# Mutating a minibinder against a Morganellaceae phage tail protein

The target was a phage tail protein from Morganellaceae.

Target sequence: MSLKSSLLKAAPHVEEHSILGATVFIRRLTIAELDEYEHDLQEAQKTGFSSDASKAGAKLILKAICDKTGKALPTKDLPTADELIQAHDTPTLLAAMSFVQRFSYGSVEEAQKN

Starting binder sequence: SEREVRQYADFFEREIQGAPEELRRKGEDFLRRVRAARSPEESEELFEEILRIFKAAPIQLRPLYNTLRVLRAHIRSYWRERQ

Folding the sequences together gives this model.
């Protein structure tokens, strides 16, 4: 096994959580995947449509949902971003978006005490 | 819509309670001022200030920065609808 292959072989960090009213496996997103979300938010700022910002959040959530080993689920097993937006109220979507980001970036443990 | 703006603002207000005290105070001051803003220009000026502050914050607080960007999109939509 080459050093290059070893450095690219990521072990997924997966946990089971309750989000969007369902129990699902969530993986930590890579920096590249989080940058994609921030790019989507930047594009939404250019269009000025709030729905584009909401779609970016729904896409973020869907990207993090996986099987117990961290592998992508079949497309038929996941809703589209538009379906998620239609199915859930704003607080539920916000909680899920915030969780996926905190899970990926790491938490400021007990930030409330600062 | 006004409802969505309120929901995003309330969510941000709840989430900043876990931030370091200085950032929490700045976030609370921002919310008070943006809720009282009387024009889209005033609102945008407030967002430019707060986004700069939160963009410089530790990466673990990046979700708060991104929540502000979503809130900005909704507030822009609110002002556009009032034309």
């Amino acid at each position: 096994m080459s050093l290059k292959s070893s450095l690219l072989k990521a072990a997924p960090h997966v946990e089971e959580h309750s989000i969007l009213g369902a129990t699902v496996f969530i993986r930590r997103l890579t920096i590249a995947e989080l940058d994609e979300y921030e790019h989507d938010l930047q594009e939404a700022q250019k269009t000025g449509f709030s729905s584009d910002a909401s779609k970016a959040g729904a896409k973020l959530i869907l990207k993090a949902i996986c099987d117990k080993t961290g592998k992508a689920l079949p497309t038929k097993d996941l809703p589209t971003a538009d379906e998620l937006i239609q199915a859930h109220d704003t607080p539920t979507l916000l909680a899920a978006m915030s969780f996926v980001q905190r899970f990926s970036y790491g938490s400021v443990e007990e930030a409330q005490k600062n | 819509s006004e409802r969505e703006v309120r929901q995003y603002a309330d969510f941000f207000e709840r989430e900043i309670q876990g931030a370091p005290e200085e950032l929490r105070r700045k976030g609370e001051d921002f919310l008070r001022r943006v809720r009282a803003a009387r024009s889209p220009e005033e609102s945008e000026e407030l967002f430019e200030e707060i986004l700069r502050i939160f963009k410089a914050a530790p990466i673990q607080l990046r979700p708060l920065y991104n929540t502000l960007r979503v809130l900005r999109a909704h507030i822009r939509s609110y002002w556009r609808e009032r034309q």

All structures and outcomes here were computed predictions, and none was confirmed by experiment.

## 1. E15D/P20I

In the starting binder, the first baseline, E15 hydrogen-bonded to target S98 and formed a salt bridge with R102, while loop residue P20 grazed target A111. E15D/P20I seemed to diminish predicted affinity sharply. Neither new residue held a contact, and binder Q7 and Y8 lost target T90. Aspartate may have been too short, or removing the proline may have loosened the loop.

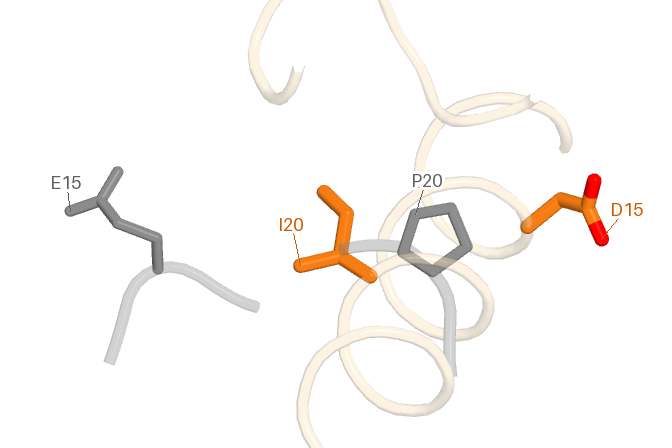
E15D/P20I, with the old binder overlaid on the new pose, old side chains gray and new ones orange; target residues, elsewhere blue, are too distant to appear. Here and below, any dashes link polar atoms that lie close in one sampled model; the text goes by what most predictions agree on, which may be fewer bonds.

## 2. E21V/N66D

Binder E21 had no stable contact, whereas N66, on helix 4, lay against target Y37, E38 and L41 and hydrogen-bonded to E38 and Q101. With E21V/N66D introduced, modelled affinity fell steeply. D66 kept the Q101 bond but put its carboxylate beside target E38, which lost its salt bridge to binder R62. Charge repulsion was the likeliest cause.

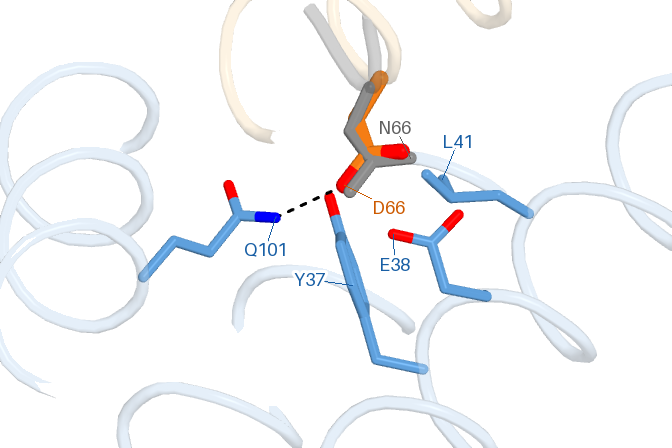
N66D with target Y37, E38, L41 and Q101.

## 3. E15F/R62V/N66E

Binder E15 engaged target S98 and R102, R62 paired with target E38 and leaned on Y105, and N66 bonded to target E38 and Q101. This mutant was computed to be strongly affinity-reducing. It could not be placed reliably on the target, so any explanation, such as lost salt bridges, remained a guess.

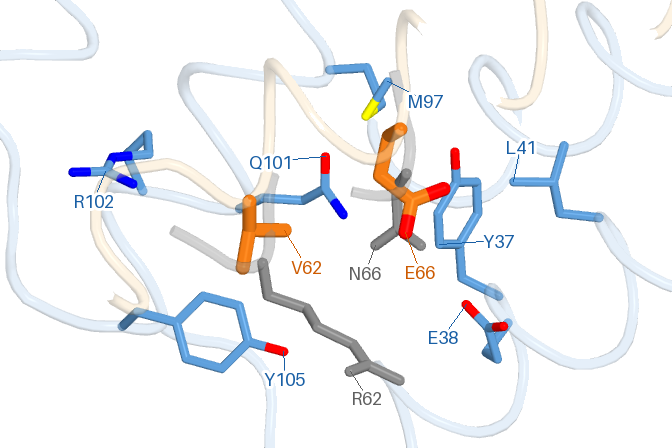
N66E and R62V with target residues including E38, Q101 and Y105.

## 4. Y8W/H74L

Binder Y8, on helix 1, rested on target T90 and L94, and H74 touched target S50. Y8W/H74L was predicted to weaken binding. Those contacts survived and W8 also reached target M97, so the contacts did not explain the loss. The indole may simply have been too bulky.

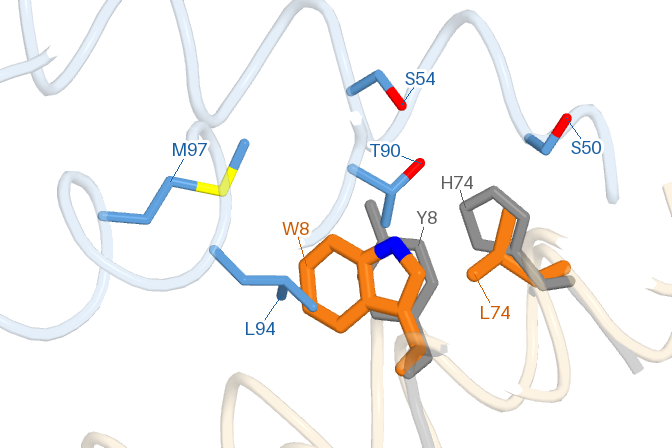
Y8W/H74L with target S50, T90, L94 and M97.

## 5. R69L/I75V

Binder R69 formed a salt bridge with target E38, hydrogen-bonded to its backbone and to Q45, and lay against L41; I75 had no lasting contact. R69L/I75V seemed to enhance predicted affinity and became the baseline.

L69 nestled against target L41, Q42 and Q45. Binder K55 now paired with E38, and binder Y65 touched E38 and bonded to Q42, although N66 lost its E38 hydrogen bond. Leucine probably suited the nonpolar parts of this helix face while leaving E38 open to other partners, but I75V was never tested separately.

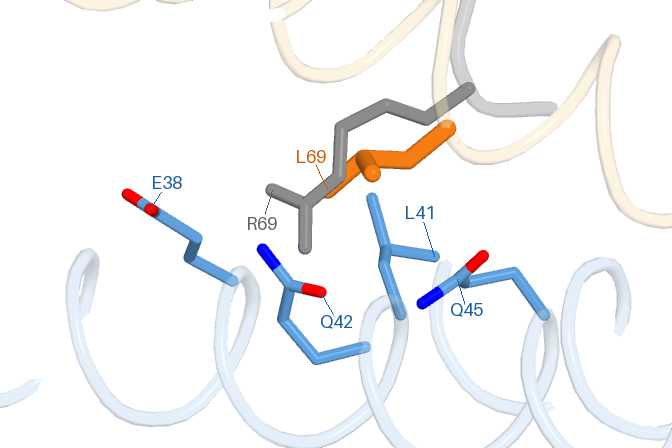
R69L with target E38, L41, Q42 and Q45.

## 6. E15Q/Q60A

Binder E15 still held target S98 and R102, while Q60 lay along target G106, S107, V108 and A111. With E15Q/Q60A introduced, computed affinity fell. Q15 made only a hydrogen bond to R102, A60 merely brushed the target, and binder L61 came off V108. That wider loosening at the start of helix 4 may have mattered more than either side chain's own contacts.

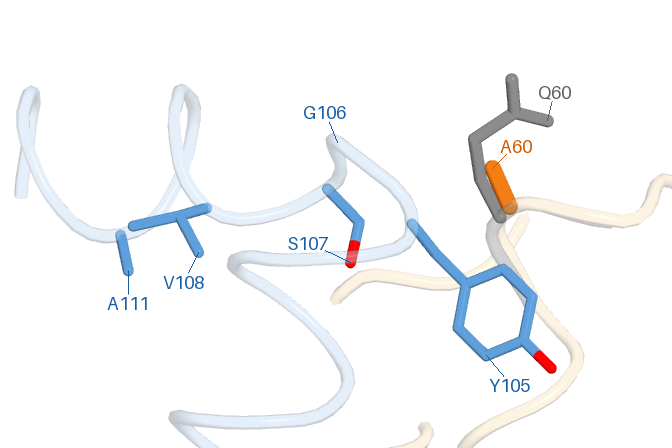
Q60A with target Y105, G106, S107, V108 and A111.

## 7. E15Q/V70F/R72Q

Binder E15 bonded to target S98 and R102, V70 sat against target L41 and A53, and R72 hydrogen-bonded to target Q45. The mutant was strongly affinity-reducing in the prediction. F70 reached further, to target S54 and M97, but Q15 and Q72 made no hydrogen bonds, and binder Y65 lost its bond to Q42. The ring may have wedged the helices apart, though the polar losses could also have been responsible.

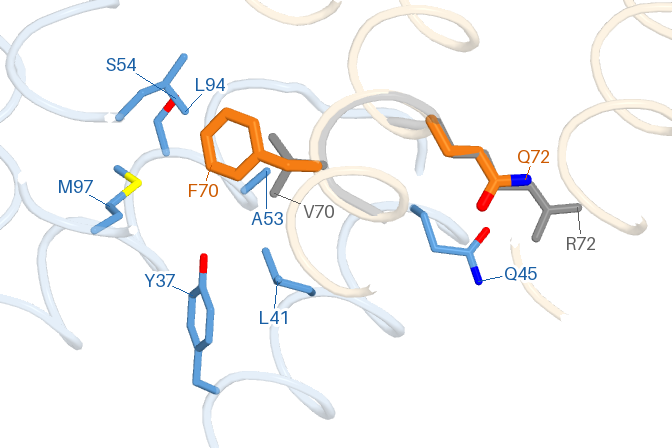
V70F and R72Q with target residues including L41, Q45, A53 and M97.

## 8. L61W/R62Y

Binder L61 touched target V108, and R62 lay on target Y105 while pairing with E38. L61W/R62Y was predicted to weaken binding greatly. Y62 kept both neighbours but replaced the salt bridge with a hydrogen bond, W61 found no stable partner, and binder Q60 slipped off G106 and S107. Losing the charge pair and the leucine's fit plausibly both hurt.

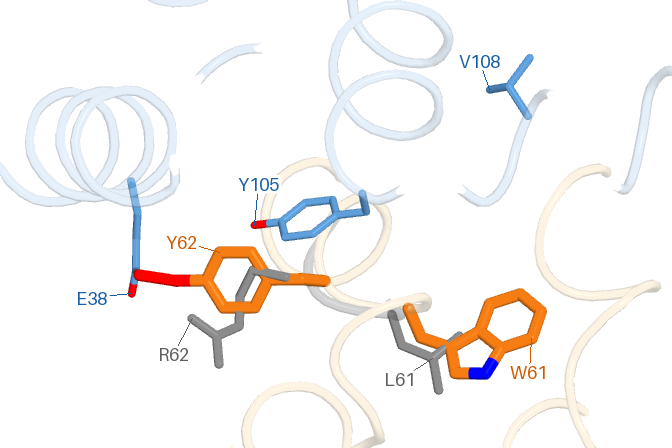
L61W/R62Y with target E38, Y105 and V108.

## 9. P63F/L69I

Binder P63 sat against target Q101 and Y105, and L69 against target L41, Q42 and Q45. P63F/L69I seemed to diminish modelled affinity. F63 exchanged Y105 for R102, I69 lost Q42, and binder K55 and Y65 let go of E38. Shape probably mattered, since a large ring or a β-branched side chain fills space differently from the original.

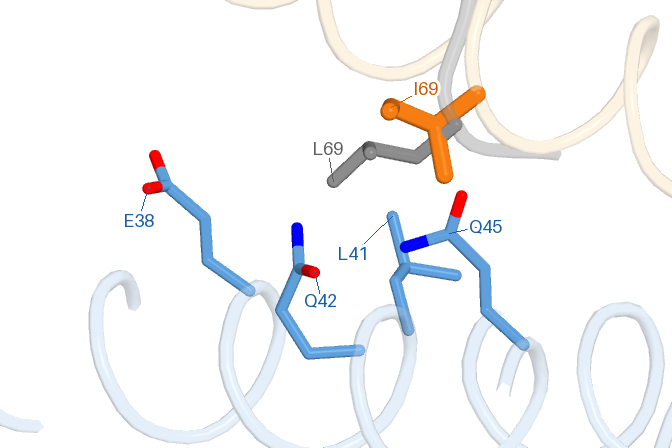
L69I with target E38, L41, Q42 and Q45.

## 10. L61F/N66S

Binder L61 contacted target V108, while N66 fitted against target Y37 and L41 and bonded to Q101. With L61F/N66S introduced, predicted affinity dropped sharply. S66 kept the hydrogen bond but lost the packing, and F61 made no lasting contact. Serine was probably too small, and an aromatic residue again appeared a poor fit at 61.

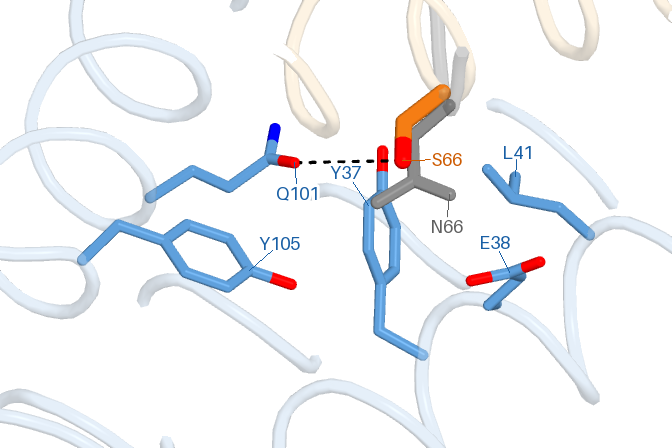
N66S with target Y37, E38, L41, Q101 and Y105.

## 11. Y8V/E15Q

Binder Y8 covered target T90 and L94, and E15 engaged target S98 and R102. Y8V/E15Q was computed to be affinity-enhancing and became the baseline.

V8 kept L94, and Q15 kept the S98 bond without the salt bridge. Binder Q7 gained target P91, F11 regained target A95, and S77 formed a backbone hydrogen bond with target G48. A smaller residue at 8 may have let helix 1 settle more comfortably, although this mutant could not separate the two mutations.

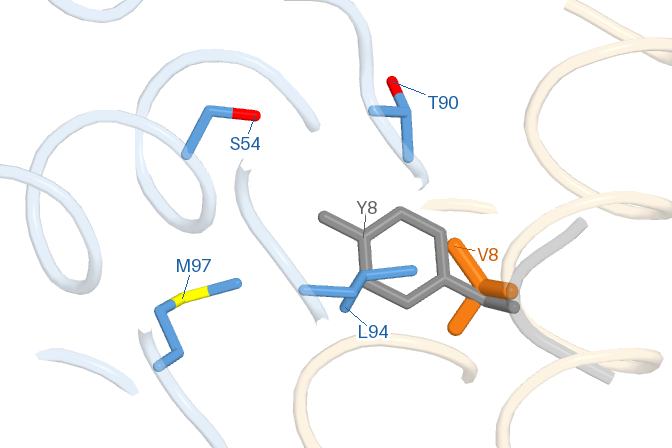
Y8V with target S54, T90, L94 and M97.

## 12. F11R/Y65Q/L69M

Binder F11 lay across target L94, A95 and S98, Y65 met target E38 and Q42, and L69 touched target L41 and Q42. The combination was predicted to weaken binding. R11 lost S98, Q65 bonded to E38 instead of Q42, and M69 shifted from Q42 to Q45; binder K55 also lost its salt bridge. A charge on the hydrophobic L94 patch and the release of Q42 were both plausible costs.

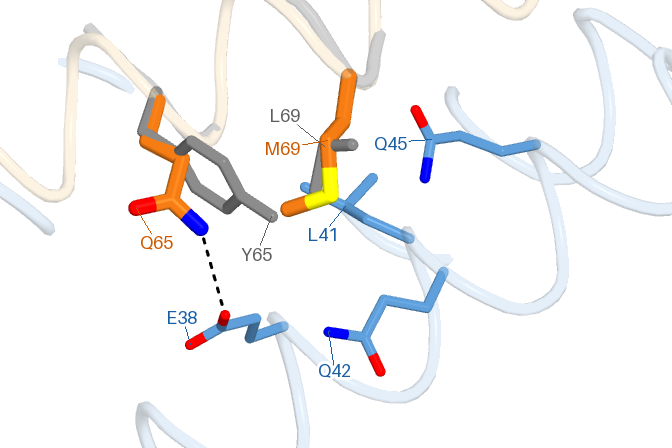
L69M and Y65Q with target E38, L41, Q42 and Q45.

## 13. Q15E/S43A

Binder Q15 hydrogen-bonded to target S98, and S43, on helix 3, had no stable contact. Q15E/S43A seemed to leave predicted affinity intact, and the baseline stayed. E15 restored the salt bridge to target R102, suggesting that this pair added little, perhaps because desolvation offset the attraction. It also pointed to Y8V as the likelier source of the preceding gain.

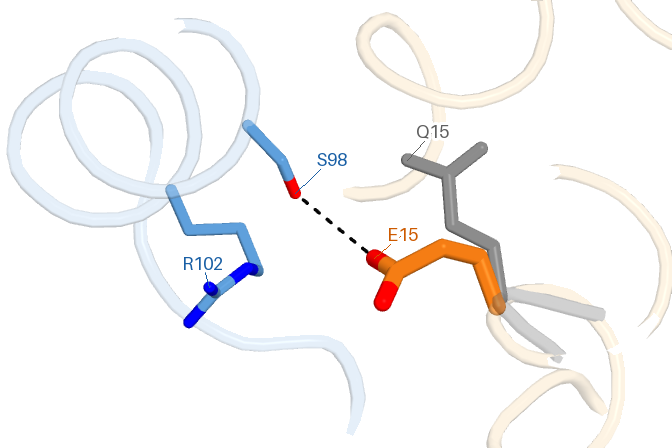
Q15E with target S98 and R102.

## 14. E22D/Q60E/H74F

Binder E22 had no regular partner, Q60 lay along target G106 to V108 and A111, and H74 touched target S50. With all three mutated, modelled affinity held steady, and none was carried forward. F74 kept S50, while D22 and E60 made no stable contact. Either the Q60 contacts were dispensable or another mutation offset their loss.

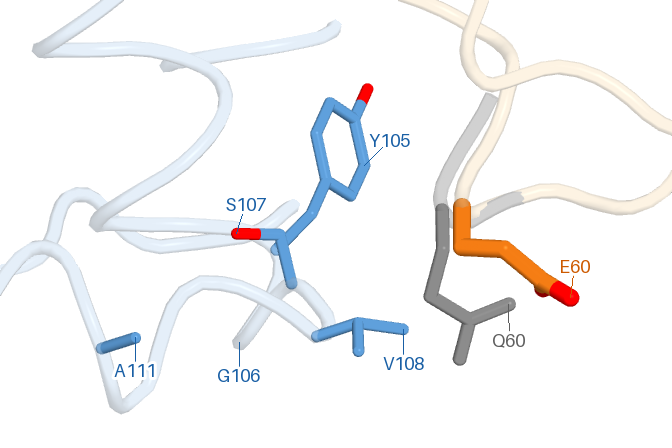
Q60E with target Y105, G106, S107, V108 and A111.

## 15. Q60F/A73E

Binder Q60 contacted that same target stretch, and A73 sat against target Q45. Q60F/A73E was computed to be strongly affinity-reducing. F60 only skimmed target Y105, and binder L61 lost V108. E73 hydrogen-bonded to Q45 and reached target G48 and A53, but binder L69 and R72 lost packing against Q42 and Q45, respectively. Glutamate may have crowded a site better suited to alanine.

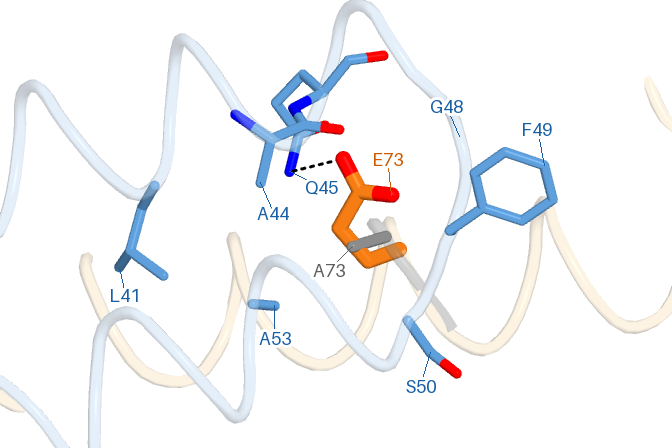
A73E with target residues including A44, Q45, G48 and A53.

## 16. I59L/R80L

Binder I59 touched target Y105, while R80 bonded to the backbone of target T47 and lay over G48 and F49. I59L/R80L was predicted to leave binding essentially unchanged and was not kept. L59 retained Y105, L80 retained only G48, and binder S77 lost its backbone bond. These hydrogen bonds at the interface's edge probably contributed little.

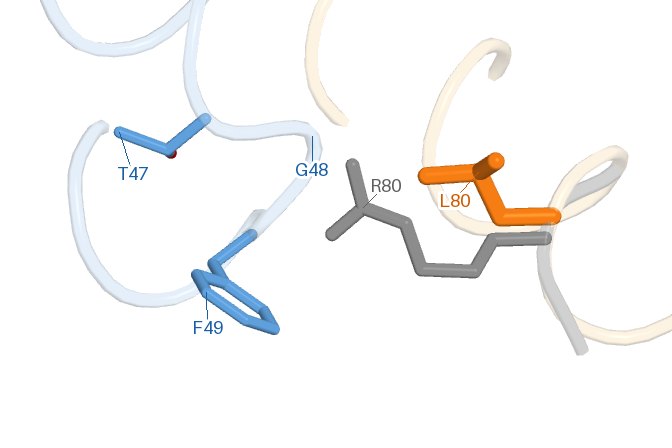
R80L with target T47, G48 and F49.

## 17. V8W/H74Q

Binder V8 contacted target L94, and H74 contacted target S50. V8W/H74Q seemed to lower predicted affinity. Q74 kept S50 and W8 added target M97, but binder Q7, F11 and S77 lost the contacts gained in mutant 11. This supported the idea that bulk at 8 disturbed the binder's seating, though both tryptophan mutants also altered position 74.

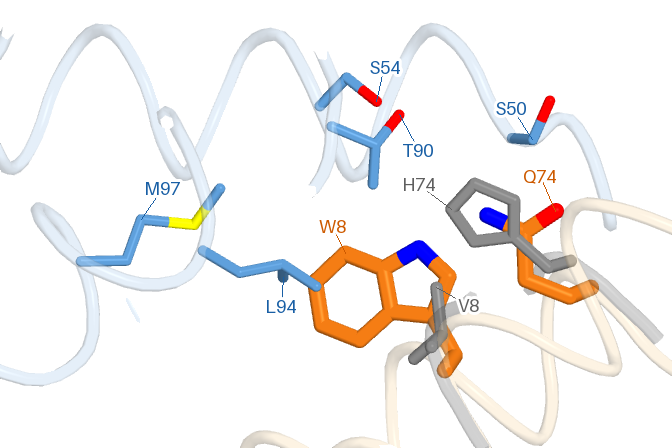
V8W/H74Q with target S50, S54, T90, L94 and M97.

## 18. E44D/T67L/H74F

Binder E44 and T67 had no persistent contacts, and H74 rested on target S50. With E44D/T67L/H74F introduced, computed affinity rose, and this mutant became the baseline.

D44 stayed unengaged, L67 grazed target L94, and F74 kept S50. Binder A73 gained target A44, while R76 lost its packing against Q45. Extra hydrophobic surface on helix 4 may have helped, but these small shifts singled out no mutation, and H74F had brought no net gain in mutant 14.

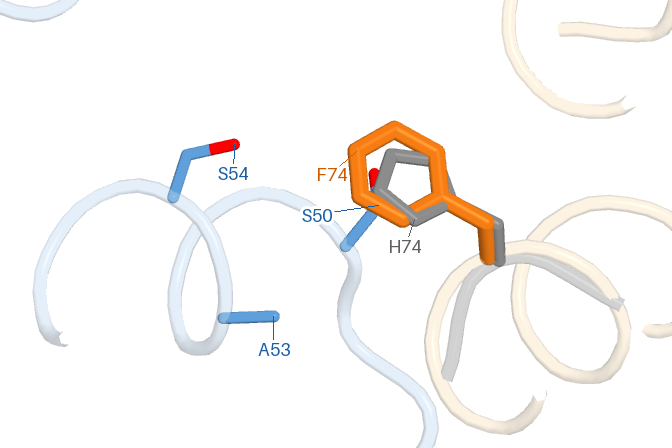
H74F with target S50, A53 and S54.

## 19. G18D/Q60P

Binder G18 had no stable contact, and Q60 still lay along target G106 to V108 and A111. G18D/Q60P was affinity-neutral in the prediction, so the baseline stood. D18 found no partner and P60 only brushed S107, again suggesting that the glutamine's contacts were dispensable. Proline is often tolerated near the start of a helix.

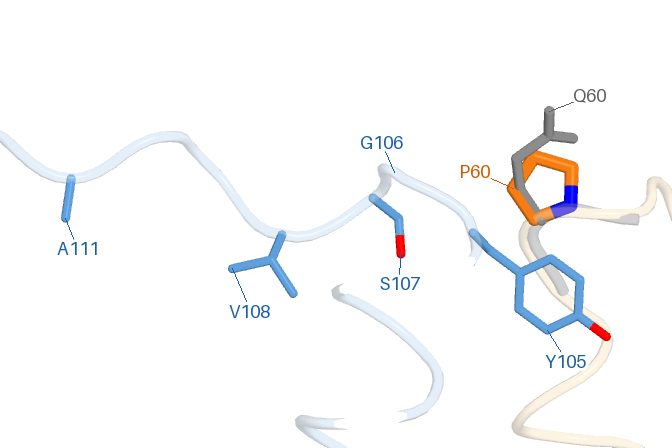
Q60P with target Y105, G106, S107, V108 and A111.

## The final design and what the predictions favored

The best design was mutant 18, which carried Y8V/E15Q/E44D/T67L/R69L/H74F/I75V and was predicted to bind far better than the start, with a confidently modelled interface.

Final binder sequence: SEREVRQVADFFERQIQGAPEELRRKGEDFLRRVRAARSPEESDELFEEILRIFKAAPIQLRPLYNLLLVLRAFVRSYWRERQ

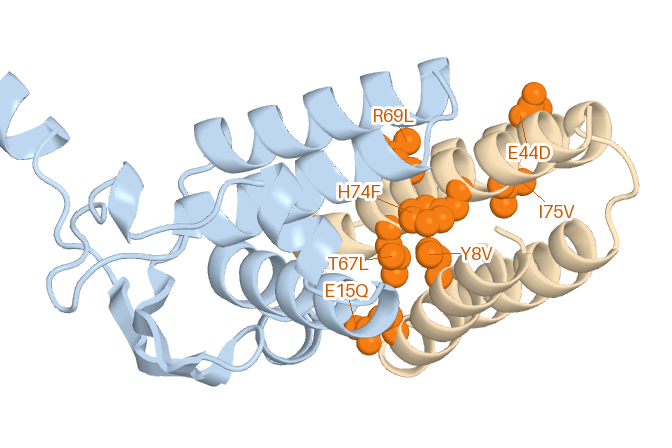
The final complex, with the target pale blue, the binder pale orange and side chains that differ from the start as orange spheres.

Binder helix 4 carried most of the interface. The predictions favored a neutral asparagine at 66, fitted against target Y37 and L41 and bonded to Q101, and leucine at 69 against target L41 and Q42. Target E38 was best served by positive charges at binder 55 and 62, with Y65 alongside. Compact residues were favored at 63, 70 and 73, as was leucine at 61: every mutant seen to lose its contact with target V108 fared worse. Hydrophobic residues at 67 and 74 were favored as part of a combination.

On binder helix 1, the predictions favored a small hydrophobic residue at 8 and phenylalanine at 11 over target L94, with glutamine or glutamate at 15 to reach target S98. Binder positions 59 and 80 tolerated leucine, and 60 tolerated glutamate or proline.

The predictions argued against acidic residues at binder 66 and 73, tryptophan at 8, and aromatic rings at 61, 62, 63 and 70. Because mutations always came in groups, these preferences remained inferences, but a side chain that gained contacts while displacing its neighbours generally went with weaker predicted binding.